The target, a YtkA-like domain-containing protein from a Caldilineaceae bacterium: MITQPASHFSRIRKQWHRLSALFVALALFLINSQAATAHGTGGLLRIDGAALGPYTVMIWTTPTILRPGAVHVETAVFRGRSRVTHCRIEVTVTPLDNRSSSLQSTAGAANAANEFRHEAAFQLDQPGRYGVVVTVADELQRGGDATFAMEIVRLPTVVRGFIYLQVVIVALTGGWIMKAGVEFVCSQKRNSVNV

The starting design, an 83-residue minibinder: LFFILFIINLKFLAKYLRKLILRELKSNLEFINRLLDDGDDEDESEARRRNKRRQRRSVKRQLKRVKKTSFFEIFFIVFFYQA

The site is long. Binder helix 1 runs from a mostly hydrophobic helical stretch of the target (V159 to V170), past its I65 loop, to its strand residues T147 to E151. Helix 2 follows target L45 to A51, and helix 3 lies near target F29 and T64. Every structure and outcome here is computed, and none is measured. Each candidate is compared with the parent, meaning the best design so far.

Candidate 1, F76->H in helix 3, ranks better and becomes the parent. The phenylalanine rests against target F29 and L30, whereas histidine finds no lasting partner. The binder shifts, bringing its F79 against target S33 and A36 and its F2 against target L172, while giving up some packing elsewhere. The benefit may come from this repositioning.

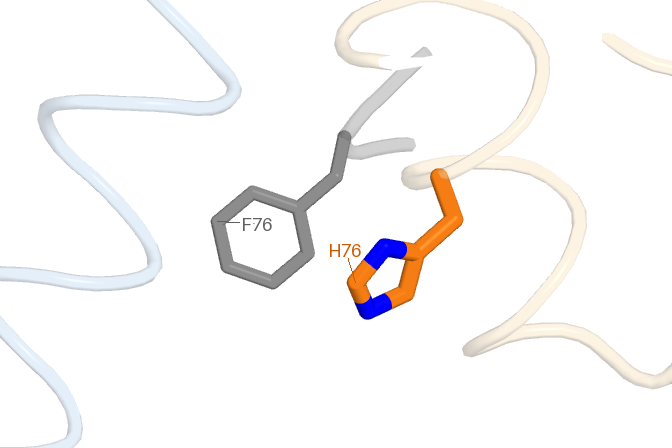
F76->H with the old binder overlaid on the new pose, the old side chain gray and the new orange; target residues, otherwise blue, are too distant to appear. Only one of the repeated predictions is pictured each time, with dashes for its possible hydrogen bonds; only those that persist from model to model count as bonds in the text.

Candidate 2 combines F31->I, Q62->F, F79->S and A83->Y, and ranks far lower. In the parent, F31 covers target L96 and T147 to A149, Q62 hydrogen-bonds to the backbone of target L45, and F79 meets target S33 and A36, while A83 only grazes the target. The edited binder cannot be placed reliably, and no single edit can be blamed.

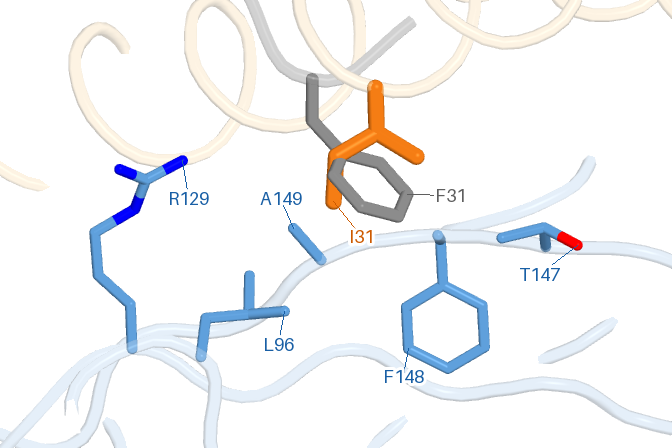
F31->I with target L96, R129 and T147 to A149.

With F2->I, L5->F, I21->L and F31->L, candidate 3 ranks about level, so the parent stays. Neither I2 nor F5 holds a contact, L21 settles against target L44, and L31 keeps target F148 and A149 but loses L96 and T147. These hydrophobic swaps seem tolerated together, though gains could be masking losses.

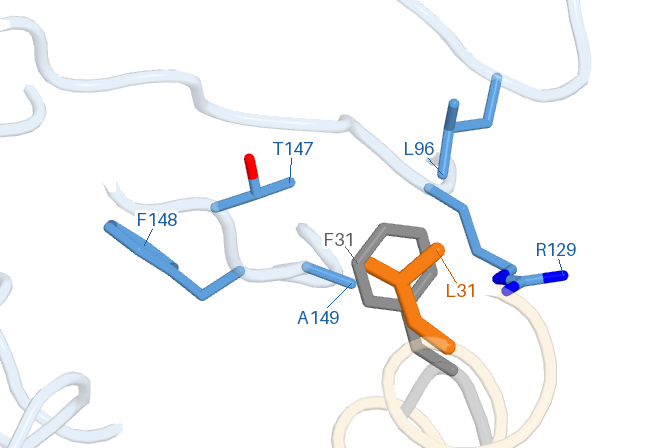
F31->L with target L96, R129 and T147 to A149.

Candidate 4, Q55->S, is predicted to destabilize the complex severely. This helix 2 glutamine lies on target I47 and D48 and hydrogen-bonds to the D48 backbone. Serine is polar too, but may be too short to reach the strand. No dependable bound structure emerges to check that idea.

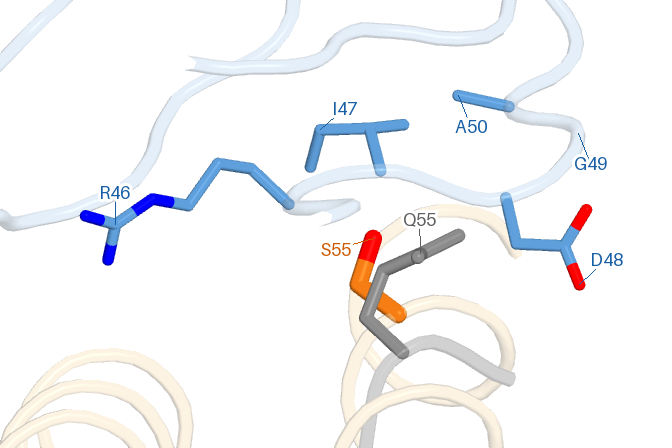
Q55->S beside target R46 to A50.

E24->Y, candidate 5, ranks far worse. The binder's glutamate forms a salt bridge with target R46 and a hydrogen bond to the backbone of target E151. Tyrosine removes the charge and adds a bulky ring. Either could matter, but the binder's placement is too uncertain to tell.

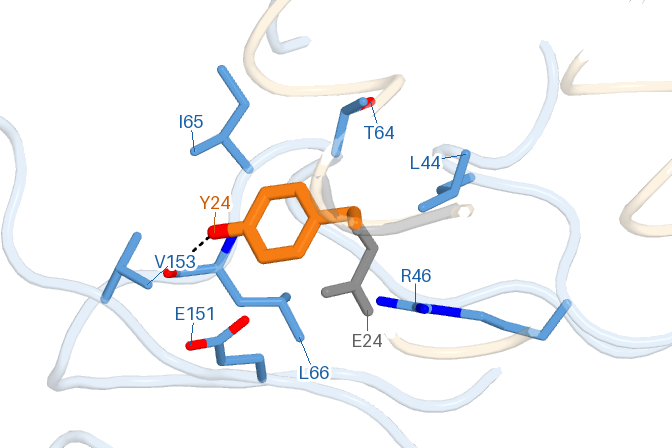
E24->Y among target L44, R46, T64 to L66, E151 and V153.

Candidate 6, E24->D, is predicted to strengthen binding and is carried forward. Aspartate keeps both the salt bridge and the backbone hydrogen bond, and its charge no longer sits close to that of target E151. Being one carbon shorter plausibly preserves the attraction while easing the repulsion. Binder I21, R23 and L25 also gain packing on target I65, E151 and L44, respectively, although binder Q55 and S58 lose their hydrogen bonds to target D48.

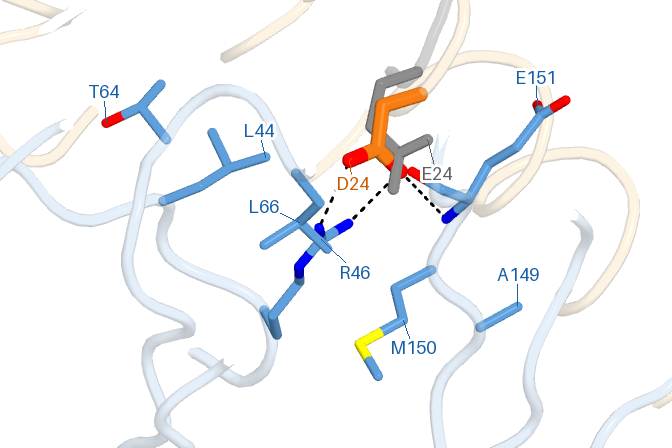
E24->D with target L44, R46 and A149 to E151.

Candidate 7, F2->L, leaves the ranking essentially unchanged and is not kept. The ring leans on target L172, while leucine merely brushes target T173, suggesting that this contact at the tip of helix 1 contributes little.

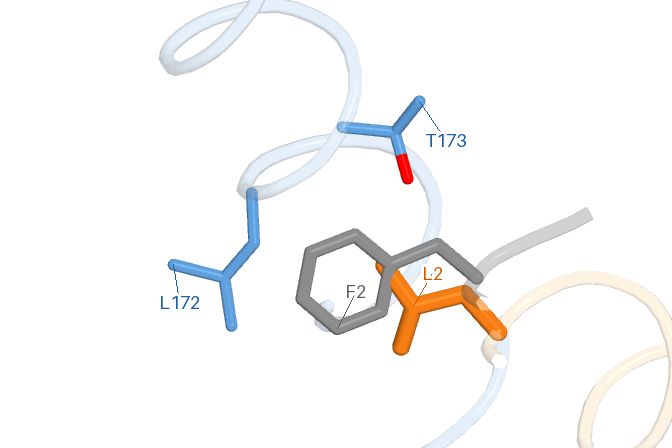
F2->L near target L172 and T173.

Y81->G, candidate 8, is predicted to be harmless, with no gain to keep. In this parent the tyrosine, in the binder's tail, only skims target G43, and glycine makes similarly faint contacts nearby. There appears to be little to lose.

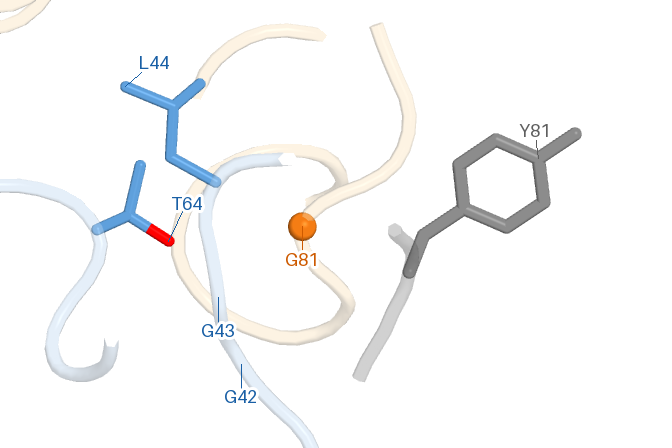
Y81->G near target G42, G43, L44 and T64.

Candidate 9 brings L10->N, F12->M, Y16->E and F79->Y, and ranks higher, making it the parent. On helix 1, L10's packing against target F29 and Q166 gives way to a hydrogen bond from N10 to Q166, a natural pairing of amides. M12 still meets target F162, and E16 retains target V158, V159 and F162, presumably through its side-chain carbons.

On helix 3, Y79 trades target S33 for N32, keeps its contacts with A36 and G42, and adds a backbone hydrogen bond to target T41. Binder Y81 now lies against target G43 and W60, and binder L20 reaches target P156. Both ends of the interface change, so the credit belongs to the edits as a set.

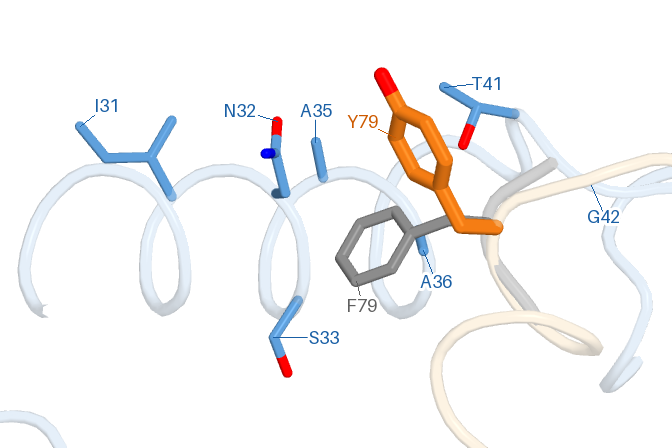
F79->Y with target I31 to S33, A35, A36, T41 and G42.

Together, F3->M, N9->Y, M12->L and D24->Q make candidate 10 rank worse. M3 gains target L22, while Y9 and L12 both maintain contact with target F162. Q24 still hydrogen-bonds to target R46, but a neutral amide cannot form the salt bridge, and binder N10 loses its bond to target Q166. The missing charge is a reasonable suspect, though it is not tested alone.

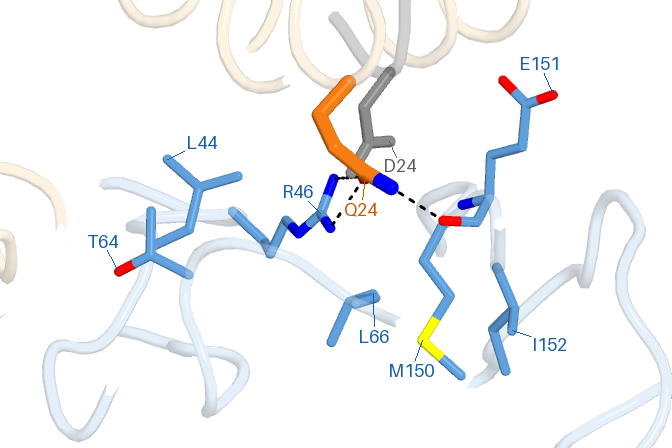
D24->Q with target R46, L66 and M150 to I152.

Candidate 11, F31->Y, ranks alongside the parent, which is retained. The ring still covers target L96, F148 and A149, and the tyrosine hydrogen-bonds to target T147. That bond may only repay the cost of taking a hydroxyl out of water.

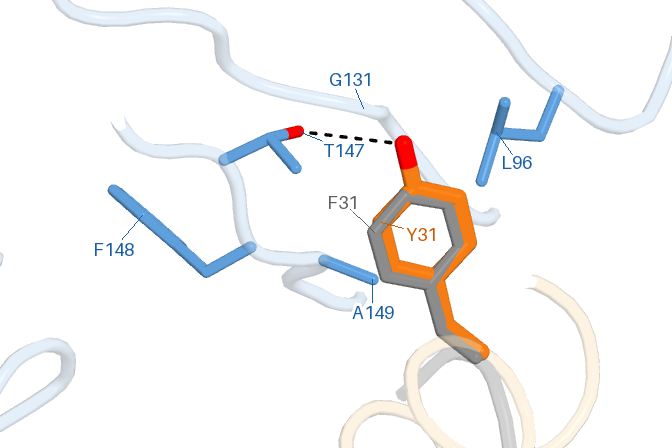
F31->Y with target L96, G131 and T147 to A149.

Candidate 12 carries E16->L, Q55->L, Q62->L and Q82->N, and is predicted to weaken binding greatly. L16 keeps most of its position's packing. L55 and L62 touch target I47 and L45, but the glutamines' hydrogen bonds to the target backbone at T147 and L45 disappear, since leucine's side chain has no polar group. In the tail, Q82 lies on target L44 and L45 and bonds through its backbone to target G43 and W60, whereas N82 disengages. Binder N51 also loses packing on target A50 and A51. Losing several polar anchors at once probably explains the drop.

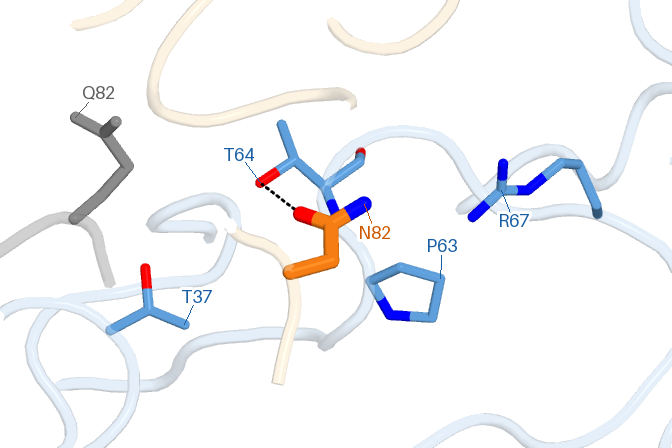
Q82->N, with the old binder overlaid on the new pose, near target T37, P63, T64 and R67.

Candidate 13 tries F2->L on the current parent and ranks about the same, so F2 stays. This time both side chains reach target L172, T173 and W176, suggesting that this patch has no special need for an aromatic partner.

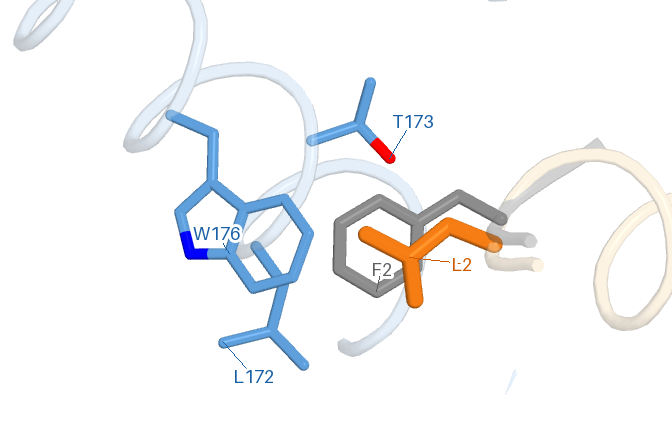
F2->L with target L172, T173 and W176.

The set F31->V, R54->Y, F75->L and Q82->V, candidate 14, is predicted to be very harmful. The small valine at 31 reaches only target A149. Y54 stays against target D48 and G49 but lacks arginine's hydrogen bonds to their backbone. V82 loses the tail's hold on target G43 to L45 and W60, while position 75 has little contact to give up. The edits at 31, 54 and 82 could each contribute.

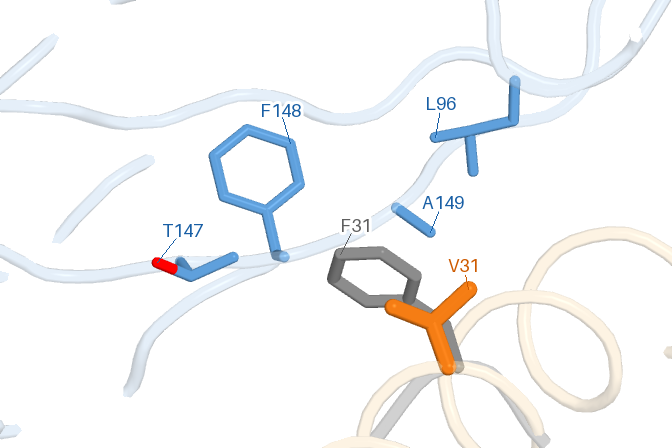
F31->V with target L96 and T147 to A149.

Candidate 15 repeats Y81->G, which is predicted to be harmless and is not adopted. Here the tyrosine nestles among target G42, G43, W60, E74 and R117 and hydrogen-bonds to target T62 and E74. Glycine keeps almost none of this, so the contacts do not explain the unchanged ranking.

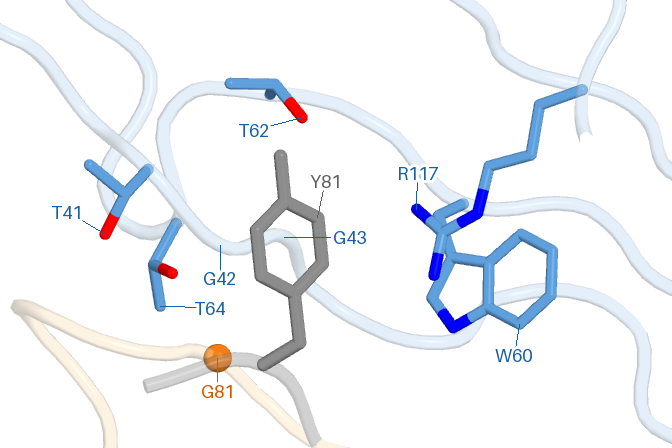
Y81->G among target T41 to G43, W60, T62, T64 and R117.

R61->K, candidate 16, ranks neither clearly higher nor lower, and arginine stays. Lysine keeps the positive charge on helix 2 but loses the salt bridge to target D48. That pair may be worth little, as is common when water competes for charged groups.

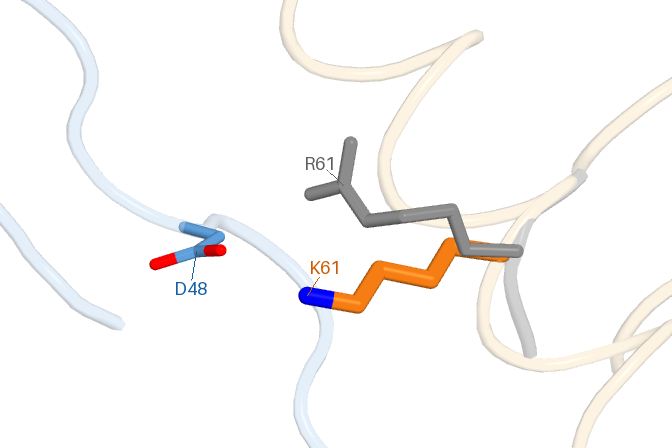
R61->K beside target D48.

The best design overall is candidate 9, which ranks far better than the start and has a confidently predicted interface. It carries L10->N, F12->M, Y16->E, E24->D, F76->H and F79->Y.

Its sequence: LFFILFIINNKMLAKELRKLILRDLKSNLEFINRLLDDGDDEDESEARRRNKRRQRRSVKRQLKRVKKTSFFEIFHIVYFYQA

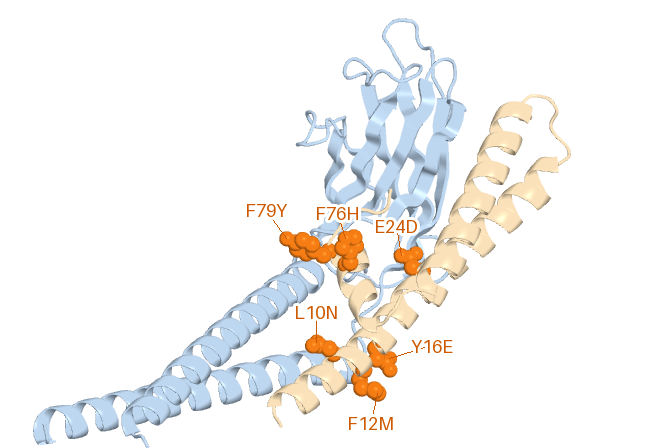
The whole final complex, with the target pale blue, the binder pale orange and the side chains that differ from the start as orange spheres.

The predictions favor a binder that combines hydrophobic packing along helix 1 with polar groups that reach the target's backbone. The clearest preference is a short acid at binder position 24, paired with target R46 and clear of the charge on E151. Tyrosine there ranks far worse, and glutamine appears in a losing set. Binder position 55 favors glutamine over serine, and 76 favors histidine over phenylalanine, perhaps by changing the pose.

At binder position 31, the predictions favor a large side chain over target F148 and A149: phenylalanine or tyrosine, with leucine apparently tolerated. Beta-branched isoleucine and valine appear only in sets that rank far lower. Grouped edits also support keeping binder R54, Q62 and Q82 with their hydrogen bonds, and taking N10, M12, E16 and Y79 together. Binder positions 2, 61 and 81 tolerate the edits tried, even where they look well connected. The main thing to avoid is trading polar anchors for hydrophobic side chains, which can keep touching the target while the design ranks far lower.